# Mutating a minibinder against BolA

The binder covered a surface of the DNA-binding transcriptional regulator BolA where a helix lies beside the edge of a β-sheet. The helix offered charged, aromatic and aliphatic side chains, and the sheet offered a backbone edge, which paired with strand 6 of the 79-residue binder.

Target sequence: MFREQIEAKIRAAFDPIYLEVADESYRHNVPAGSESHFKVIVVSESFTGERILSRHRSLYAVLSEELAGPVHALALHAYTLKEWTSLQNAVPASPPCRGARLIA

Starting binder: NVDPSKVKFVRMVSAEQYEDGSVDADIEVSYDGVTWRRINVNDYPEVRAIVDEVDGQKYLVLQFGEDETWVIPESKMNQ

Structure prediction before any mutation:
Amino acid sequence: MFREQIEAKIRAAFDPIYLEVADESYRHNVPAGSESHFKVIVVSESFTGERILSRHRSLYAVLSEELAGPVHALALHAYTLKEWTSLQNAVPASPPCRGARLIA
Amino acid sequence: NVDPSKVKFVRMVSAEQYEDGSVDADIEVSYDGVTWRRINVNDYPEVRAIVDEVDGQKYLVLQFGEDETWVIPESKMNQ
Repeated sequence: MFREQIEAKIRAAFDPIYLEVADESYRHNVPAGSESHFKVIVVSESFTGERILSRHRSLYAVLSEELAGPVHALALHAYTLKEWTSLQNAVPASPPCRGARLIA
Repeated sequence: NVDPSKVKFVRMVSAEQYEDGSVDADIEVSYDGVTWRRINVNDYPEVRAIVDEVDGQKYLVLQFGEDETWVIPESKMNQ
């Protein structure tokens, strides 16, 4: 599965605290083709001090073979632990989190 | 009329980067992977577009708001 290859490469490169790779392509919708659209959420301390576009550039550089092959698009979300924790602390018990902005 | 915050799927139609660094790109976007709409990135101020090159490969990089980035390889143009 291309999803598993993407996961393995990201784990090796960034040693993430949290990693989500989701196939958001034709499996749930009608377009022709296969595993072509992925959402990636990466939480890694290796992003500390890096601007958001620099983090994303590191991610798609690591996945260059997949992007040259079957993958047509990646949606990338890259956080430090501090940023990720801040998003989760906006939901200390419940409801505010569901409407909380997922902002950098 | 498209709401970029609801976009879940993107594919590239065309992209050009000019000498001043500006990008002109047509993309197709979808909320559900079934209904697709064609837009130009310059009609949507909340979308920022660049063309980047890494190791001889070019990518259209689209930032939707502050947090979400879509990366589409040049080899997928016109698909």

All structures and binding effects described here were computed, not measured. Each step mutated the parent, the best design up to that point. Target residues are introduced by "BolA", and all others belong to the binder.

## Step 1: V71S+P73I

On strand 6, V71 lay against BolA Y60 and L76 and paired with the backbone of BolA L74, while P73 touched BolA L67. Predicted affinity was far lower, and the variant could not be placed reliably. A small polar serine may have suited this hydrophobic patch poorly, though the mutations were not separated.

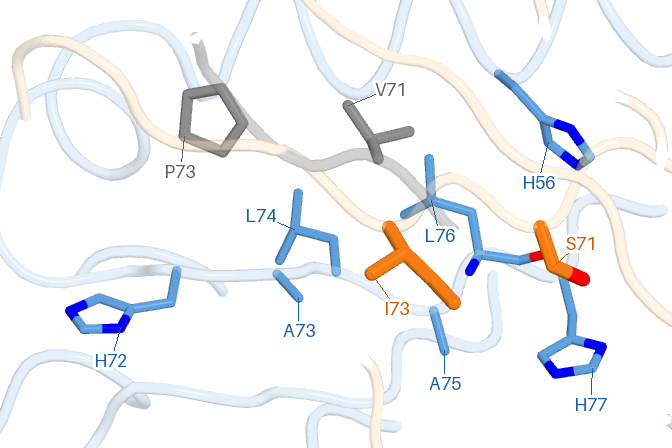
V71S+P73I overlaid on the parent's pose near BolA H56 and H72–H77, with old side chains gray, new ones orange and target residues blue. In every panel, a dashed line is a polar contact in that particular model; only those that persist from model to model count as bonds in the text.

## Step 2: R48P+P73M

Loop residue R48 had no stable target contact, and P73 touched only BolA L67. The variant was predicted to bind more tightly and became the parent. M73 reached BolA S64, L67 and A68, suggesting that a longer, flexible side chain covered the helix better. Other contacts also changed, and R48P may have contributed.

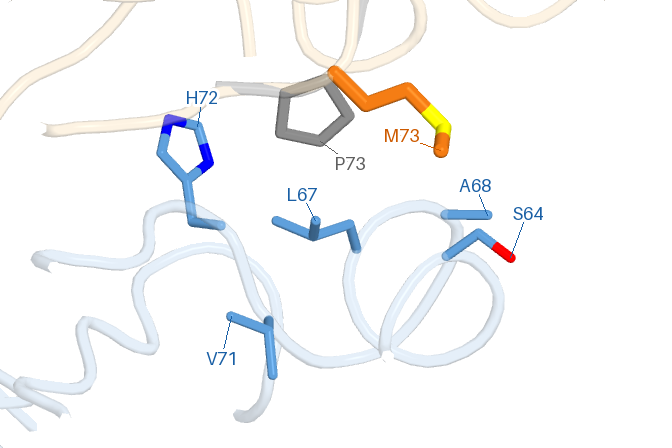
P73M beside BolA S64, L67 and A68.

## Step 3: P4F

P4 sat in a loop with no lasting hold on the target. Phenylalanine was predicted to boost binding and was carried forward. F4 made no stable contact either, so the interface did not explain the gain.

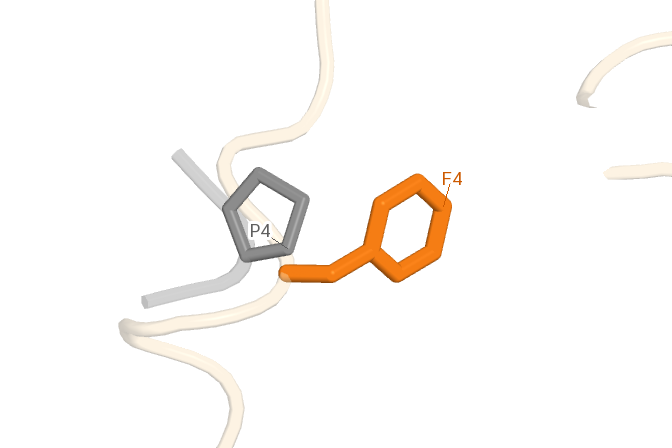
P4F, with no target residue close enough to draw.

## Step 4: F4V+D52N

F4 lay off the interface, whereas D52, on strand 4, formed a salt bridge with BolA R57 and a hydrogen bond with BolA Y60. The pair was expected to reduce affinity sharply. Neutral N52 kept the hydrogen bond but lost the bridge, a plausible cost alongside removal of the favorable F4.

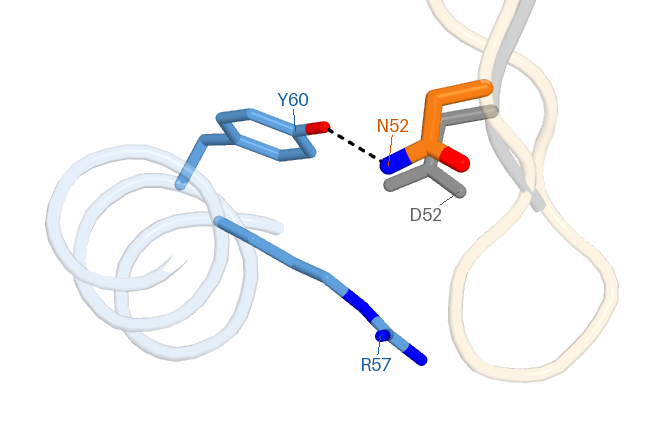
D52N beside BolA R57 and Y60.

## Step 5: I50M+I72L

I50, on strand 4, rested on BolA L53, and I72, on strand 6, on BolA A73. The variant was predicted to bind more weakly. Both replacements kept their partners, but R11 and K76 no longer lay against BolA H72, perhaps because the new shapes altered the fit.

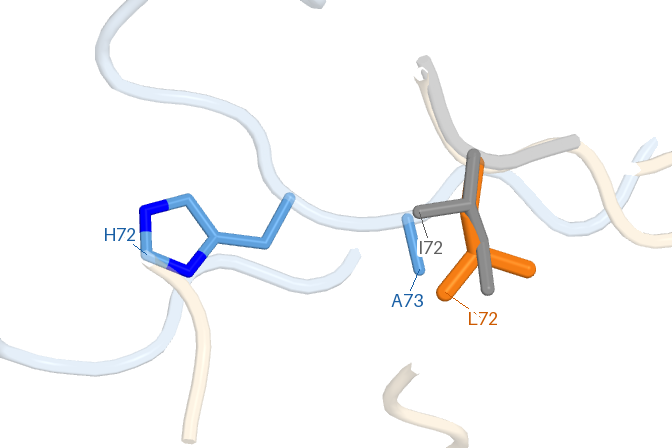
I72L beside BolA H72 and A73.

## Step 6: S5E+K76T

S5 had no stable contact. K76, in the loop after strand 6, hydrogen-bonded to the backbone of BolA L67, G69 and V71 and leaned on BolA H72. Predicted affinity fell steeply. T76 kept none of these contacts, and the binder shifted. Threonine probably lacked the reach and charge that let lysine engage several backbone carbonyls.

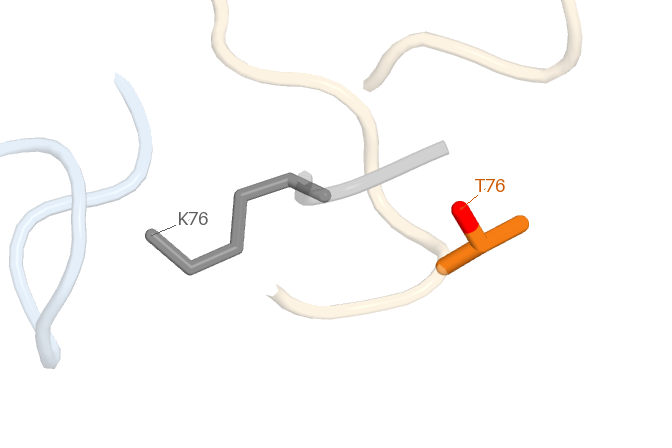
K76T, with the parent overlaid on the new pose and no target residue near enough to draw.

## Step 7: D32L+W70M

Loop residue D32 grazed BolA V30, and W70, on strand 6, covered BolA H37, A73, L74 and A75. Predicted affinity was essentially unchanged, and the parent stayed. L32 remained peripheral and M70 kept only BolA A75, suggesting that the large ring was dispensable.

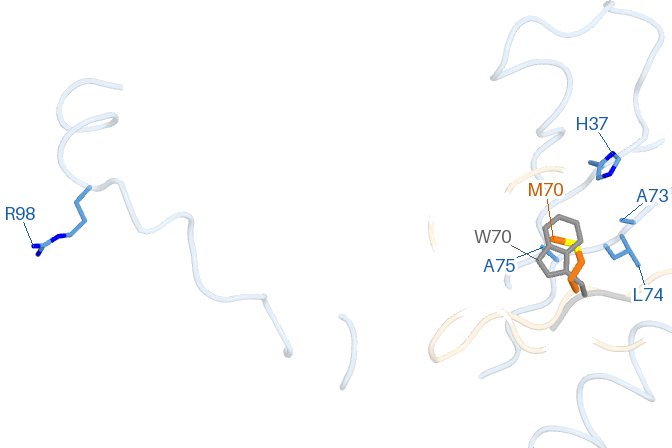
W70M near BolA H37 and A73–A75.

## Step 8: S5D+F9I

S5 lacked a regular partner, while F9, on strand 1, lay across BolA E24, S25 and H37. The mutations were expected to hurt binding badly. D5 only brushed BolA A100, I9 only brushed BolA H37, and the binder moved. Loss of the broad aromatic face was a plausible cause.

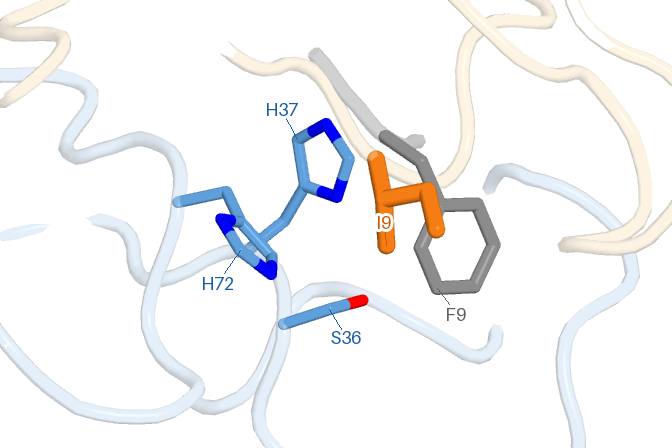
F9I near BolA S36, H37 and H72, with the parent overlaid on the new pose.

## Step 9: V7F+S75H

Of these loop residues, V7 had no stable contact and S75 scarcely reached BolA A68. The variant was predicted to bind far more weakly. Neither replacement engaged the target, but the pose shifted and E68 lost its hydrogen bond to BolA H77. The added bulk may have acted indirectly.

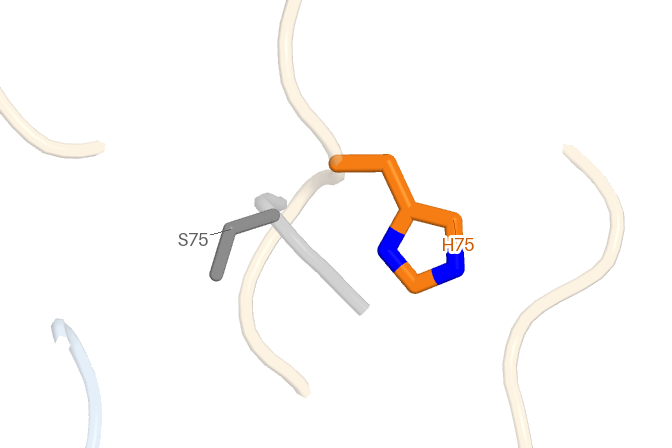
S75H, with the parent overlaid on the new pose and no target residue within drawing range.

## Step 10: E66P

Loop residue E66 lightly touched BolA I52. Proline was expected neither to help nor to hurt and was not kept. P66 made no lasting contact, so the glutamate's touch probably mattered little.

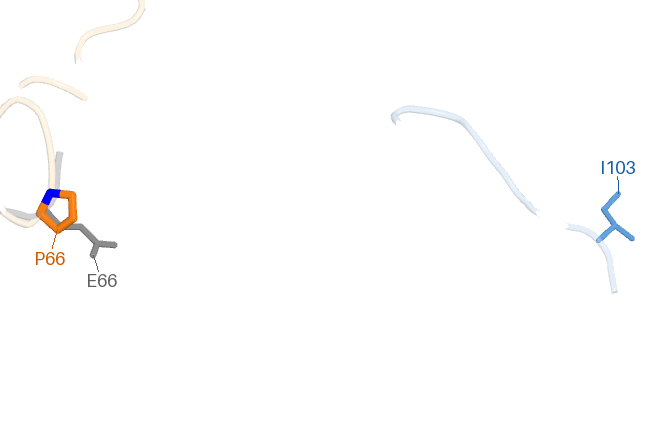
E66P near BolA I103.

## Step 11: I50M+E66D

I50 rested on BolA L53, and E66 grazed BolA I52. Predicted affinity held level, leaving the parent in place. Both contacts persisted. The apparent tolerance of M50 pointed to I72L as the likelier cause of the loss in step 5.

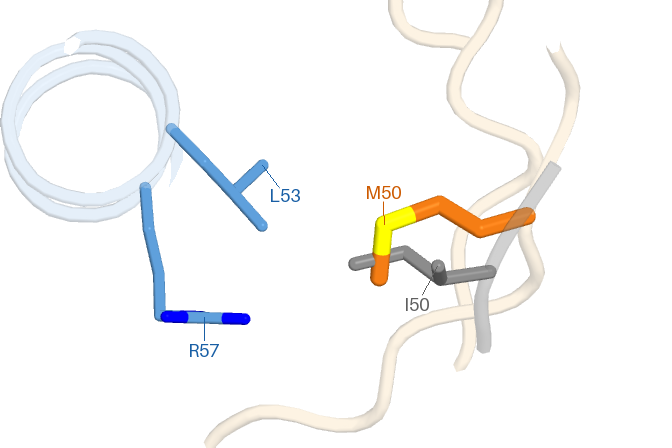
I50M beside BolA L53 and R57.

## Step 12: D52E+E68I

D52 engaged BolA R57 and Y60. E68, just before strand 6, touched BolA A75 and hydrogen-bonded to BolA H77. The pair was predicted to diminish binding greatly. E52 retained its salt bridge and hydrogen bond but no longer lay against BolA Y60, while I68 touched BolA H77 without bonding. Either loss could have mattered.

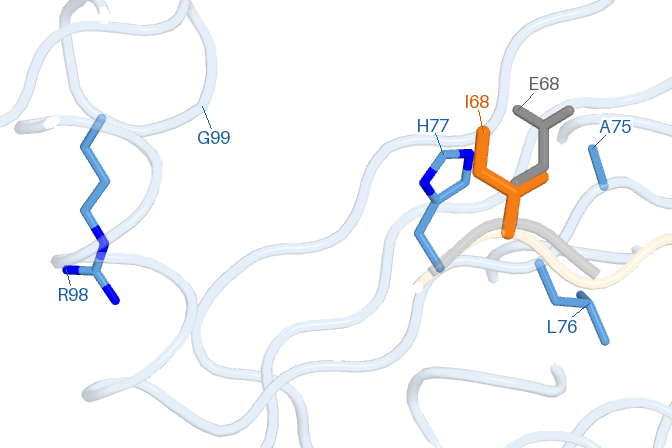
E68I near BolA A75–H77 and R98.

## Step 13: K8E+F9I

On strand 1, K8 lay against BolA H28, and F9 against BolA E24, S25 and H37. Predicted affinity was much lower. Both replacements made only glancing contacts, and the binder shifted. This second loss involving F9I strengthened the case for the ring, although reversing the charge near BolA E24 may also have hurt.

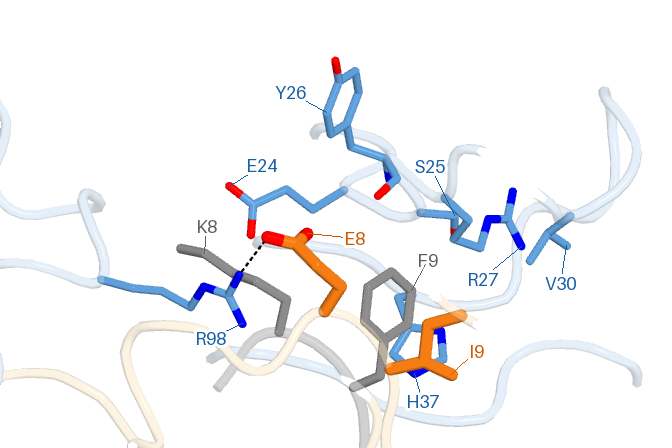
K8E+F9I near BolA E24, S25, R27, V30 and H37.

## Step 14: E68V

E68, which contacted BolA A75 and H77, was now mutated alone. Valine was expected to reduce affinity severely. Like isoleucine, it touched BolA H77 but could not hydrogen-bond to it, suggesting that the carboxylate mattered more than simple contact.

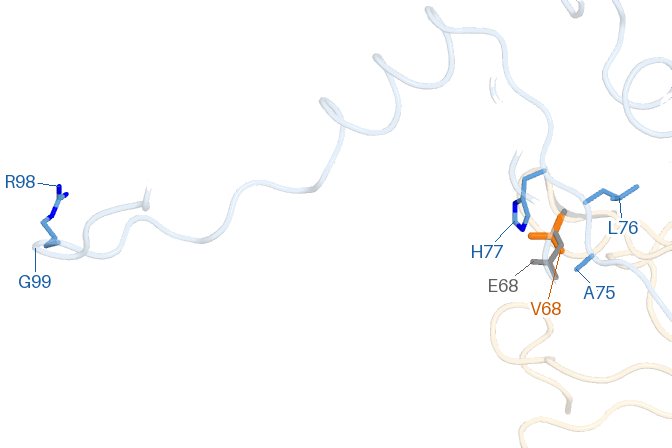
E68V near BolA A75–H77 and R98.

## Step 15: S5Q+K8Y

S5 had no stable partner, and K8 rested on BolA H28. The variant was predicted to bind much more weakly. Q5 grazed the target's C-terminus, while Y8 reached BolA S25, H28 and V30 and formed a backbone hydrogen bond with BolA H37. However, the pose shifted and the bond from E68 to BolA H77 disappeared, so local gains may have cost fit elsewhere.

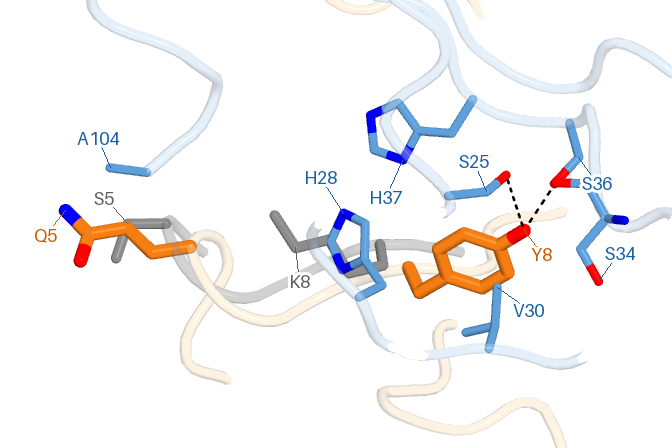
S5Q+K8Y near BolA S25, H28, V30, H37 and A104, with the parent overlaid on the new pose.

## Step 16: M12I+W70H

M12, on strand 1, skimmed BolA H72, and W70 covered BolA H37 and A73–A75. The pair was expected to hurt binding greatly. I12 had no stable contact, and H70 kept only BolA A75. The binder moved, losing hydrogen bonds to BolA H37 and H77. Since a smaller residue at 70 had been tolerated, β-branched I12 may have been responsible.

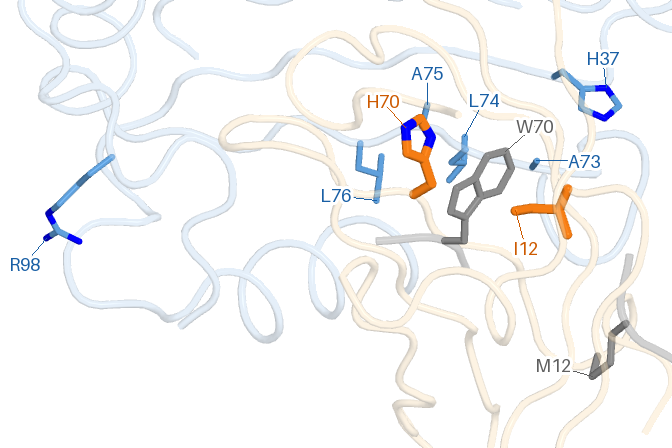
M12I+W70H near BolA H37 and A73–L76.

## Step 17: I72V

I72, which rested on BolA A73, was shortened by one carbon. Predicted affinity dropped sharply. V72 only grazed BolA H72 and A73, and the binder shifted, losing contacts made by F9, R11 and V54. Isoleucine may have helped to seat this parent.

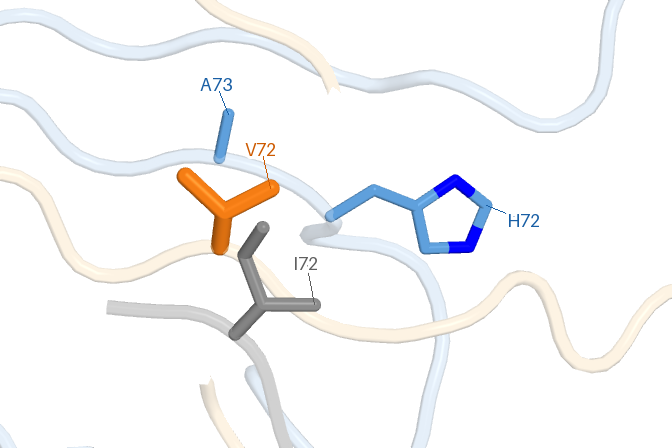
I72V beside BolA H72 and A73.

## Step 18: I50K+W70H

I50 lay against BolA L53, and W70 against BolA H37 and A73–A75. The pair was expected to enhance affinity, and the variant became the parent. K50 only brushed BolA L53 and H70 kept only BolA A75, but K8, F9 and D52 gained packing against BolA E24, H28 and R57, respectively. The benefit may have come from better overall seating and could not be assigned to either mutation.

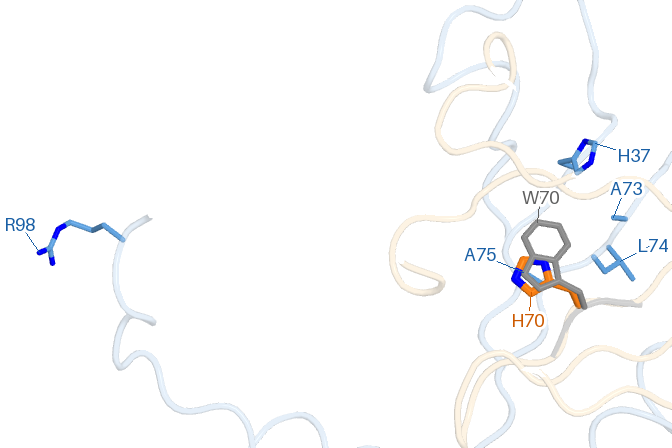
W70H near BolA H37 and A73–A75.

## Step 19: I72V

In the new parent, I72 only grazed BolA H72 and A73. This time valine left predicted affinity about the same, and it was not adopted. V72 settled against BolA A73. The contrast with step 17 suggested that its effect depended on the residues at 50 and 70.

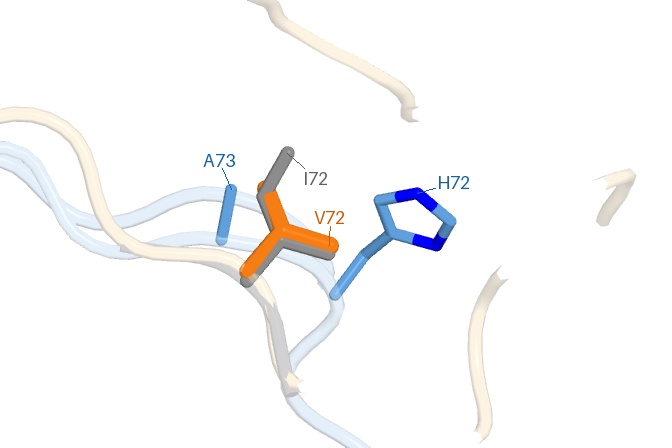
I72V with BolA H72 and A73.

## What the predictions favored

The best design came from step 18. It carried P4F+R48P+I50K+W70H+P73M and was predicted to bind far more tightly than the start, with a confidently modelled interface.

Final binder: NVDFSKVKFVRMVSAEQYEDGSVDADIEVSYDGVTWRRINVNDYPEVPAKVDEVDGQKYLVLQFGEDETHVIMESKMNQ

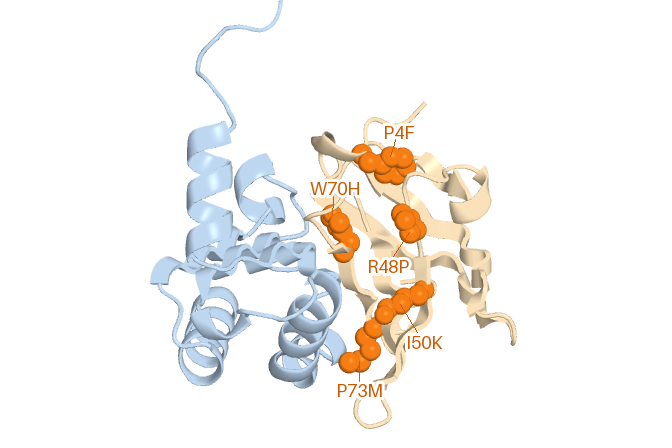
The final complex, with BolA pale blue, the binder pale orange and mutated side chains as orange spheres.

The predictions favored a binder that paired with the BolA sheet through T69 and V71 and covered BolA Y60 and L67 with the largely hydrophobic side chains of Y59, V61, V71 and M73. Around this core, they favored aspartate at 52 for BolA R57, glutamate at 68 for BolA H77, lysine at 76 for the target backbone, and an aromatic ring at 9. Of these four, only E68 was tested alone. F4 helped without any evident contact, and position 70 did not require tryptophan.

The predictions disfavored nonpolar residues at 68, as well as variants that put serine at 71, removed the charge at 52 or 76, or replaced K8 or F9. Every variant that shifted the pose had much lower predicted affinity, even when the new side chain touched more of the target.